# Substitutions in a minibinder against a Desulfovibrionaceae HPt domain-containing protein

The target was an HPt domain-containing protein from Desulfovibrionaceae.

Target sequence: MEKNMDFIDGSERFDLQSALDRFSGDHELLEEAISIFKEEAVKHLEGIQANMDQNELKIISEKAHTLKGECGAVGAVKAQAISLTVEKSANGGDFVEVQKLFPLLEKEILLAIKLLPEVRKQLNS

Starting binder sequence: MDKKEAARKLLAVLVKFLRAFRKALKSGDKGAIPRYSEEFEEQAKELRKIKKEIQEDDEDGDIIDFLMKRLEAYAVEFIIAIRASR

Co-folded model of the target and the binder:
């Protein structure tokens, strides 16, 4: 239990109460948003990866922008912050910084996909 | 009205349309879908204006962008489904 405690580190990584409040307390809408996030976030992450191999910073910025909104909607606040930094770095032409950030973004997106369903179940109604 | 309150009201409107489109898609209610699509498009101009007013608050604006894109995708997906069923 304690060794699998990414749920407990939720205040720095996740803020689903704010996400639920944005959905006016509607758990079913938040659950649907999480389901969409799980399907689409991986695609955008893979799109960033593929465009790093081709040094396409404009496309990377666009996909990071979309990831930022997806993460914000479901309360994946750490992944959201990293997505913002990737977007800004790509817009600024800083490919080296994008390369440094990508493993961190990948980690947080995958953690969000794994953990958000359980963190949502821990919310008060 | 401050920008955060405007963003929260805009999000509430988007949530209502998202619920309406999702329900219509699941039920196959052909009569509701053109009506909801027309209502969304009429409000879309005002929604985009409000979004521009909150652009300095990147967090709320980004979430709104995502939700608006999702609602538009639902509307397109639903129109395609209706045409295929005929």
């Amino acid at each position: 239990m304690e060794k699998n405690m990414d749920f407990i580190d939720g205040s720095e990584r996740f803020d689903l109460q704010s996400a639920l409040d944005r959905f006016s307390g509607d758990h079913e809408l938040l659950e649907e948003a999480i389901s969409i996030f799980k399907e689409e976030a991986v695609k955008h992450l893979e799109g960033i990866q593929a465009n790093m191999d081709q040094n396409e910073l404009k496309i990377i910025s666009e996909k990071a922008h979309t990831l930022k909104g997806e993460c914000g909607a479901v309360g994946a606040v750490k992944a959201q912050a990293i997505s913002l930094t990737v977007e800004k770095s790509a817009n600024g032409g800083d490919f080296v910084e994008v390369q440094k950030l990508f493993p961190l973004l990948e980690k947080e997106i995958l953690l969000a996909i794994k953990l958000l369903p359980e963190v949502r179940k821990q919310l008060n109604s | 009205m401050d920008k955060k309150e405007a963003a929260r009201k805009l999000l509430a409107v988007l949530v209502k349309f998202l619920r309406a489109f999702r329900k219509a898609l699941k039920s196959g209610d052909k009569g509701a879908i053109p009506r909801y699509s027309e209502e969304f498009e009429e409000q879309a101009k005002e929604l985009r204006k409000i979004k521009k007013e909150i652009q300095e608050d990147d967090e709320d604006g980004d979430i709104i962008d995502f939700l608006m894109k999702r609602l538009e995708a639902y509307a397109v997906e639903f129109i395609i489904a209706i045409r295929a069923s005929r």

All structures and binding effects described here were predicted by computation, and none was measured experimentally.

## Round 1: R22F

Here R22F was examined in binder helix 1, and predicted binding was essentially unaffected. Neither the starting design nor this variant, with an aromatic ring in place of a positive charge, could be placed reliably on the target. The starting design remained the template, the best design so far.

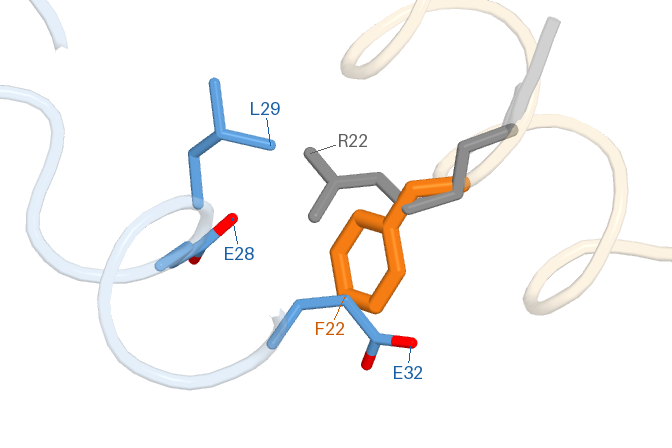
Binder R22F near target E28, L29 and E32, with the old side chain in gray, the new one in orange and target residues in blue. In every panel, a dashed line is a polar contact in that particular model; the description keeps to bonds found in a majority of the models.

## Round 2: R8T

Under the R8T variant, the predicted interaction was disfavoured. Threonine shortened this helix 1 side chain and removed its charge, but the binding mode stayed uncertain, so no contact could account for the decline. The substitution was dropped.

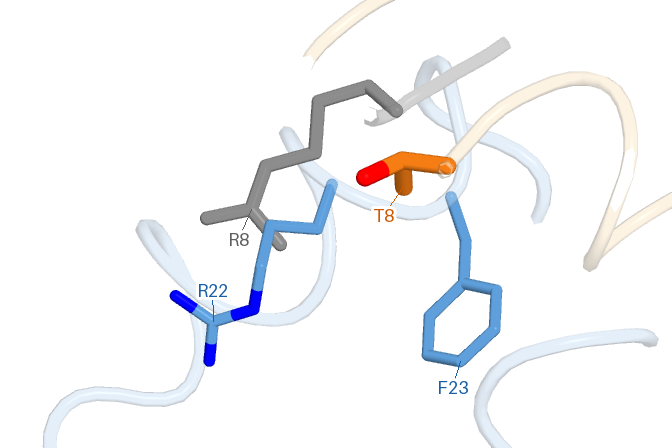
Binder R8T near target R22 and F23, with the old binder superposed on the new pose.

## Round 3: R22G/E59M/F66Y

Predicted affinity following R22G/E59M/F66Y decreased relative to the template. Glycine tends to destabilise helices and may have done so in binder helix 1, but there was no dependable complex to inspect, and its effect could not be separated from the helix 3 substitutions. None was kept.

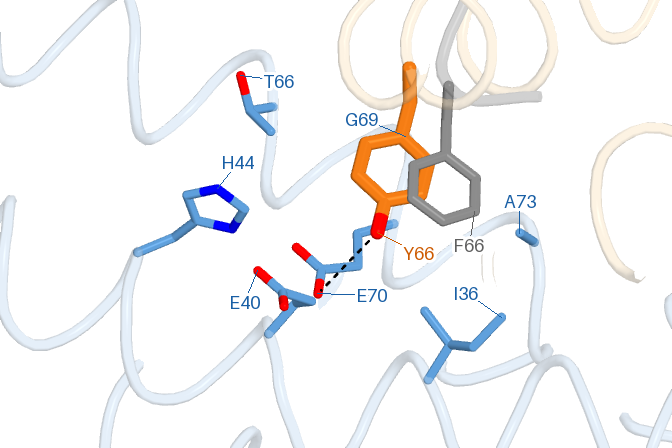
Binder F66Y with target I36, E40, H44, T66, G69, E70 and A73.

## Round 4: L11I/E59D/I63K/D65S

Once L11I/E59D/I63K/D65S was introduced, the modelled interaction weakened. The set altered side-chain branching in helix 1 and the charge pattern of helix 3. The binder's position remained unresolved, leaving the loss unexplained and the template unchanged.

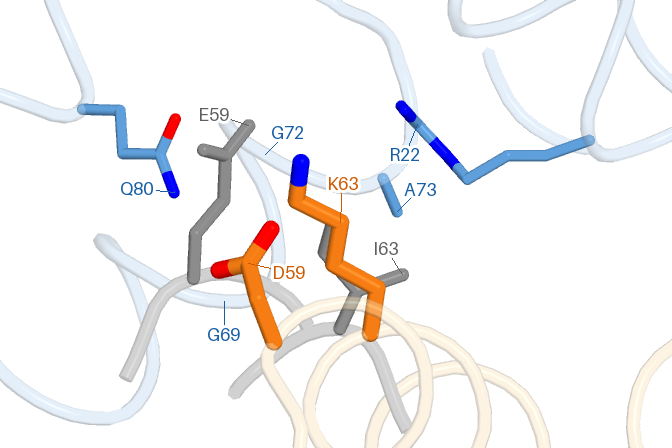
Binder I63K and E59D with target R22, G69, G72, A73 and Q80.

## Round 5: R19M/R22N/I63N

Here R19M/R22N/I63N was examined, and predicted binding was diminished. Helix 1 lost positive charge and a hydrophobic position in helix 3 became polar, but without a credible binding mode neither change could be held responsible. The set was discarded.

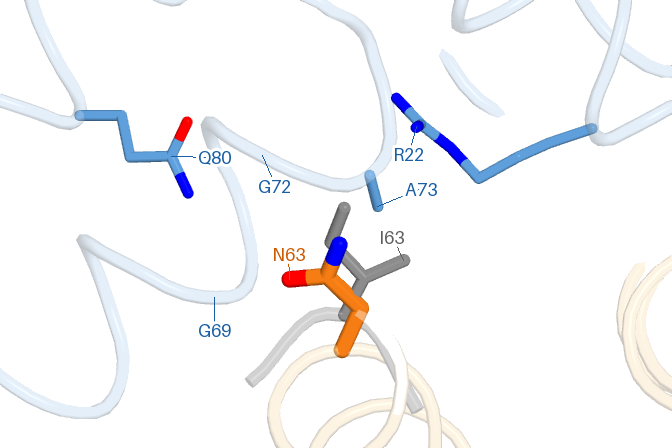
Binder I63N with target R22, G69, G72, A73 and Q80.

## Round 6: L11M

Under the L11M variant, the predicted interaction was favoured. The binder now adopted a well-defined position, with M11 of helix 1 resting against target R22. Methionine is unbranched and more flexible than leucine, which may have helped it fit along the arginine side chain, although the earlier model offered no reliable contacts for comparison. This variant became the template.

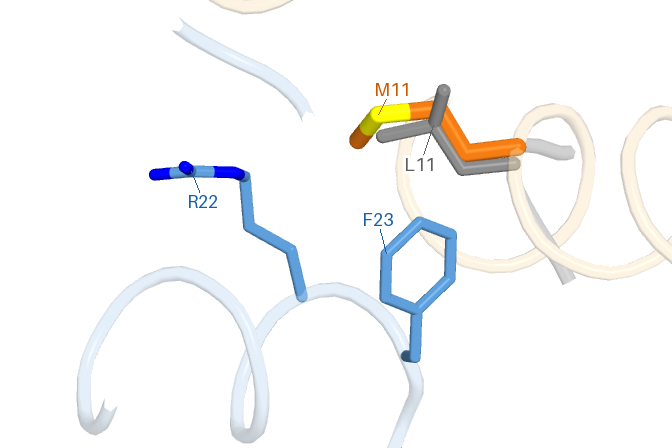
Binder L11M near target R22 and F23, with the old binder superposed on the new pose.

## Round 7: E59P/F66Y/K69A/R70Q

Predicted affinity following E59P/F66Y/K69A/R70Q, all in helix 3, was roughly maintained. Binder P59 gave up the glutamate's salt bridge with target R22 and its contact with Q80, and binder A69 lost the lysine's hydrogen bond to target T66. The ring at binder position 66 stayed on target G69 and E70, exchanging I36 and T66 for A73. Binder Q70 still touched target E40 but lost the salt bridge and the I36 contact.

Elsewhere, binder Y74 gained a hydrogen bond to target E40, while binder R22 no longer lay against target E32. Gains and losses may have cancelled, and the template was retained.

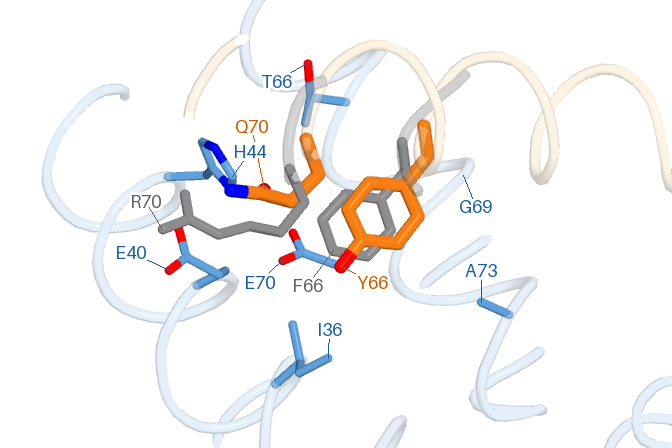
Binder F66Y and R70Q with target I36, E40, H44, T66, G69, E70 and A73.

## Round 8: I63V

Once I63V was introduced, the modelled interaction persisted almost unaltered. Isoleucine in helix 3 had contacted target R22, G72 and A73, whereas the shorter valine reached only G72 and A73. Hydrophobic cover of these small residues was apparently sufficient. The template kept I63.

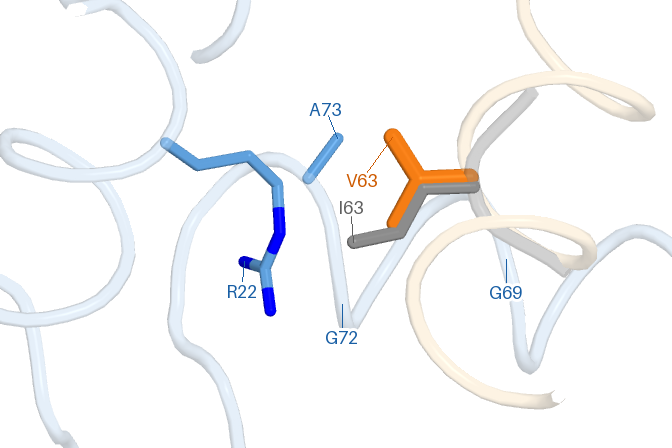
Binder I63V with target R22, G69, G72 and A73.

## Round 9: A7I/R8K/F21Y/R70Q

Here A7I/R8K/F21Y/R70Q was examined, and predicted binding was enhanced. Binder positions 7 and 21 in helix 1 made no lasting target contact before or after, and K8 lay against target R22 as the arginine had. Binder Q70 again lost the salt bridge to target E40 and the contact with I36, while binder Y74 again gained a hydrogen bond to E40. This recurrence suggested that the smaller, neutral glutamine left the carboxylate available to the tyrosine.

Binder R19 also switched its salt bridge from target E28 to E32, while binder R22 and F66 lost packing against target E32 and I36, respectively. No single substitution could be credited, and all four entered the template.

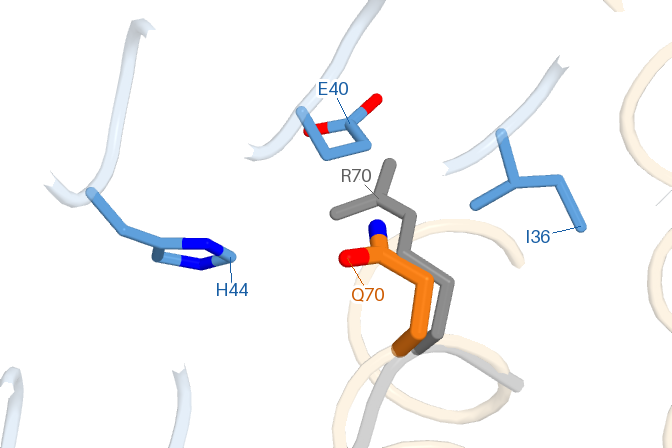
Binder R70Q with target I36, E40 and H44.

## Round 10: A73Q

Under the A73Q variant, the predicted interaction was largely unaffected. Alanine at this helix 3 position had no persistent target contact, and the longer glutamine only grazed target E40, probably too lightly to matter. The template was unchanged.

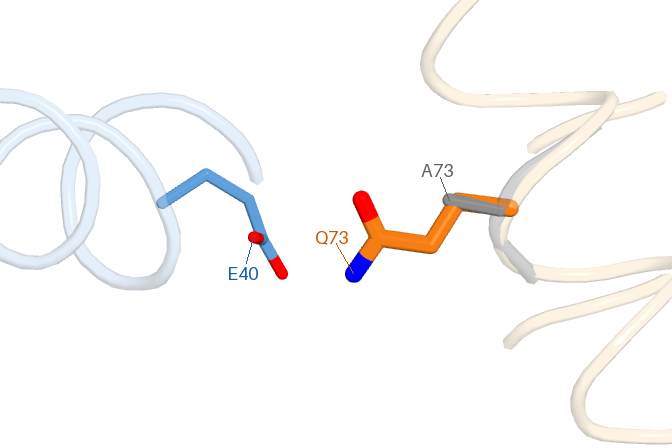
Binder A73Q with target E40.

## Round 11: K8W/R19H/R22H/D65Q

Predicted affinity following K8W/R19H/R22H/D65Q decreased sharply, and the binder could no longer be placed with confidence. In the template, binder R19 formed a salt bridge with target E32. Binder R22 paired with target E32 and E39, hydrogen-bonded to S35 and lay across S35 and I36. Histidine, shorter and mostly neutral, was probably a poor replacement at this acidic patch.

The set also changed binder K8, which had rested on target R22, and binder D65, which had hydrogen-bonded to target H65. The loss could not be apportioned, and all four substitutions were rejected.

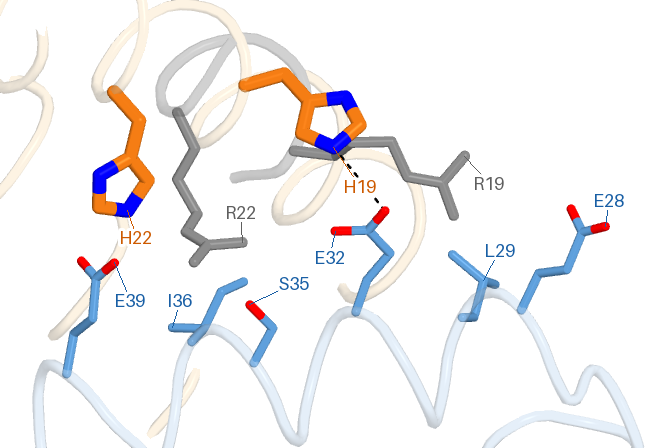
Binder R22H and R19H with target E28, L29, E32, S35, I36 and E39.

## Round 12: A12K

Once A12K was introduced, the modelled interaction remained much as before. Alanine in helix 1 had only brushed target L29, whereas lysine settled against both F23 and L29. Burying part of a charged side chain beside hydrophobic residues may have offset the extra contact. The template kept A12.

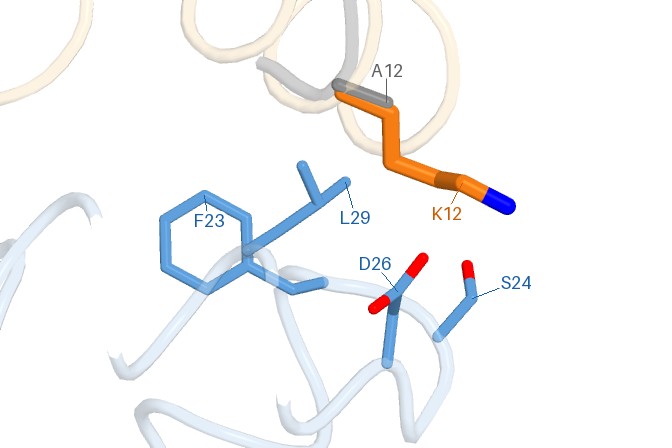
Binder A12K with target F23, S24, D26 and L29.

## Round 13: R19K/I64L/A73Q

Here R19K/I64L/A73Q was examined, and predicted binding was enhanced. Binder K19 stayed against target E32 without the arginine's salt bridge, position 64 in helix 3 remained free of stable target contacts, and Q73 lightly touched target E40 and H44. Binder K8 gained a hydrogen bond to the backbone of target D21, and binder F66 gained contact with target A73.

Because A73Q alone had been neutral, the improvement probably required R19K, I64L or both, perhaps through a small adjustment in how the helices sat. All three substitutions were carried into the template.

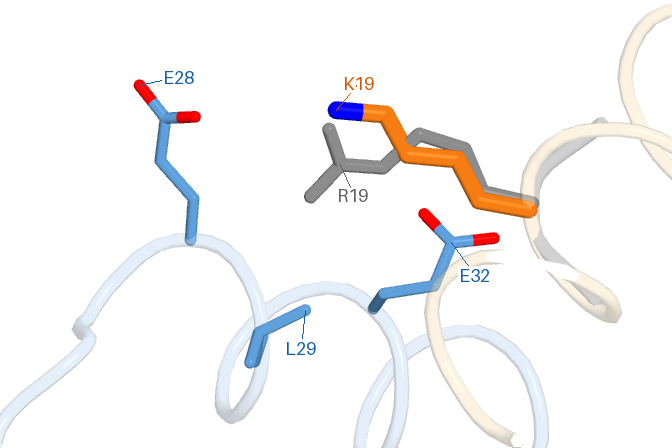
Binder R19K with target E28, L29 and E32.

## Round 14: A12K/F66Y/Y74W

Under the A12K/F66Y/Y74W variant, the predicted interaction was disfavoured. Binder K12 contacted target L29 more fully than alanine had, and Y66 covered target G69, E70 and A73 as phenylalanine had. Binder W74 lay against target I36 and E40 but lacked the tyrosine's hydrogen bond to E40. That loss was a plausible contributor, though it was not isolated here. The set was not adopted.

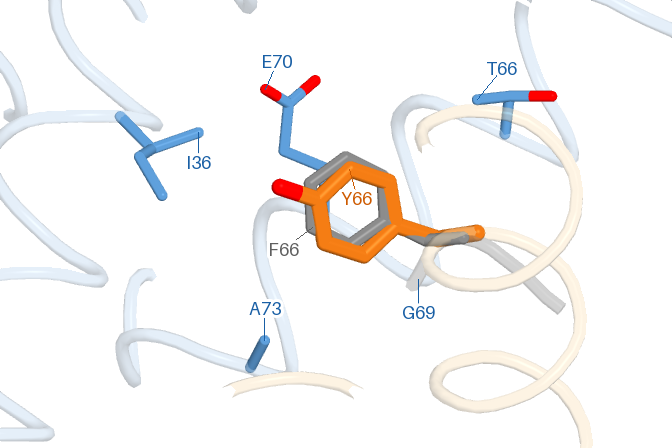
Binder F66Y with target I36, T66, G69, E70 and A73.

## Round 15: Y74W

Predicted affinity following Y74W alone decreased steeply, and the binding mode became uncertain. Binder Y74 in helix 3 had both rested on target E40 and hydrogen-bonded to it. The bulkier indole presumably could not reproduce the geometry of the tyrosine hydroxyl. The template kept Y74.

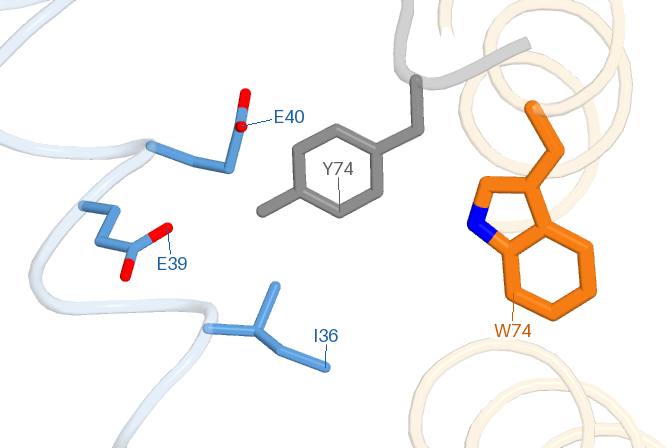
Binder Y74W with target I36, E39 and E40.

## Round 16: F66Y

Once F66Y was introduced alone, the modelled interaction weakened greatly. The ring stayed on target G69, E70 and A73 and even added a hydrogen bond to E70, but in helix 1, binder K16 lost contact with target L29 and binder R22 lost packing against target S35. Accommodating the hydroxyl may have shifted the binder.

The contacts did not fully explain so large a decline. The cost also seemed to depend on context, since F66Y had appeared in a neutral set in round 7, and round 14 had lost less than either F66Y or Y74W alone. The template kept F66.

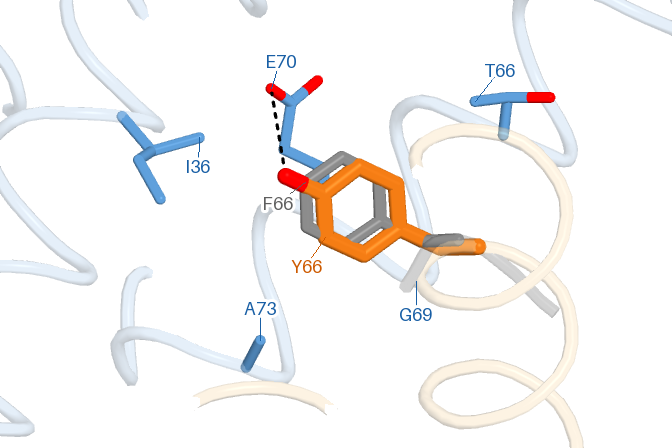
Binder F66Y with target I36, T66, G69, E70 and A73.

## Round 17: A12P

Here A12P was examined, and predicted binding was severely diminished, with no trustworthy placement remaining. Binder A12 had made only marginal contact with target L29, and lysine had been tolerated there, so the cause probably lay in the backbone. Proline cannot donate a helical hydrogen bond and may have distorted helix 1. It was rejected.

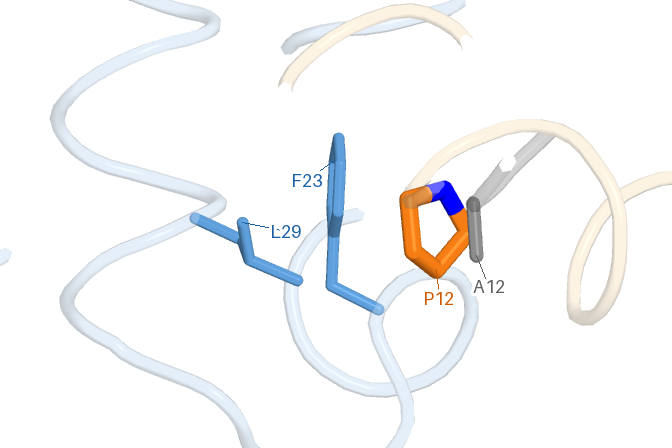
Binder A12P with target F23 and L29.

## Round 18: L18A/R48K/E59S/F66Y

Under the L18A/R48K/E59S/F66Y variant, the predicted interaction was strongly disfavoured. Binder A18 still touched target I36 with a much smaller side chain, position 48 in helix 2 had no regular target contact in either form, and Y66 retained the contacts of phenylalanine. Binder S59 kept the hydrogen bond to target Q80 but lost the packing and salt bridge with target R22.

Binder K8 and M11 also left target R22 for F23, with K8 reaching L29 and losing its hydrogen bond to D21. Disengagement from target R22 may have contributed, but F66Y alone had already caused a large decline on this template. The set was discarded.

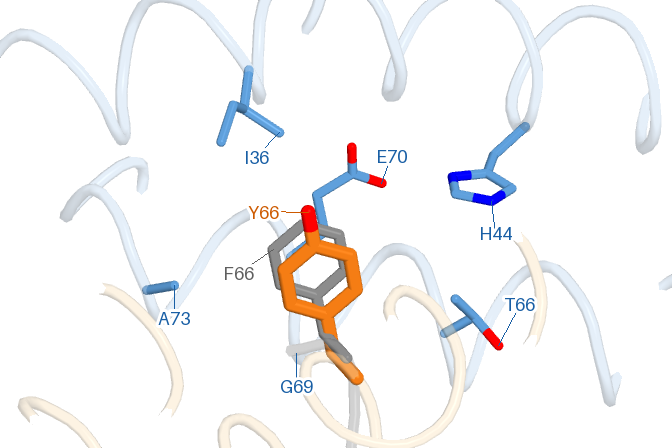
Binder F66Y with target I36, H44, T66, G69, E70 and A73.

## Final design: A7I/R8K/L11M/R19K/F21Y/I64L/R70Q/A73Q

The best design was the round 13 template. It was predicted to bind far better than the starting design, through a confidently modelled interface.

Final binder sequence: MDKKEAIKKLMAVLVKFLKAYRKALKSGDKGAIPRYSEEFEEQAKELRKIKKEIQEDDEDGDILDFLMKQLEQYAVEFIIAIRASR

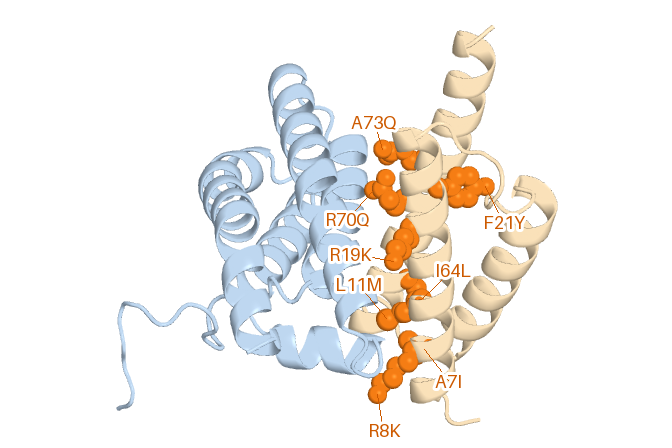
The final complex, with the target in pale blue, the binder in pale orange and side chains that differ from the start as orange spheres.

## What the predictions favoured for this target

Binder helices 1 and 3 carried most of the interface. The predictions favoured flexible methionine at binder position 11, against target R22, a residue also flanked by binder K8 and paired with the acidic E59 and D60. Further along helix 1, hydrophobic V15 met target F23, L29 and E32, and L18 met I36. Long, basic side chains at binder positions 19, 22 and 26 faced target E32 and E39. Acidic binder D57 and D62 paired with target K68, D57 also reached K88 despite the nearby like charge of E87, and binder D65 hydrogen-bonded to target H65. Many of these assignments rested on modelled contacts rather than isolated substitutions.

In helix 3, the small target residues G69, G72 and A73 suited nonpolar cover, from isoleucine or valine at binder position 63 and phenylalanine at 66. Target E40 was best served by binder tyrosine at 74, accompanied in the best design by glutamine at 70.

The predictions argued against tyrosine at binder position 66, tryptophan at 74 and proline at 12, and, less directly, against histidines at 19 and 22. An added contact or hydrogen bond did not by itself improve predicted binding.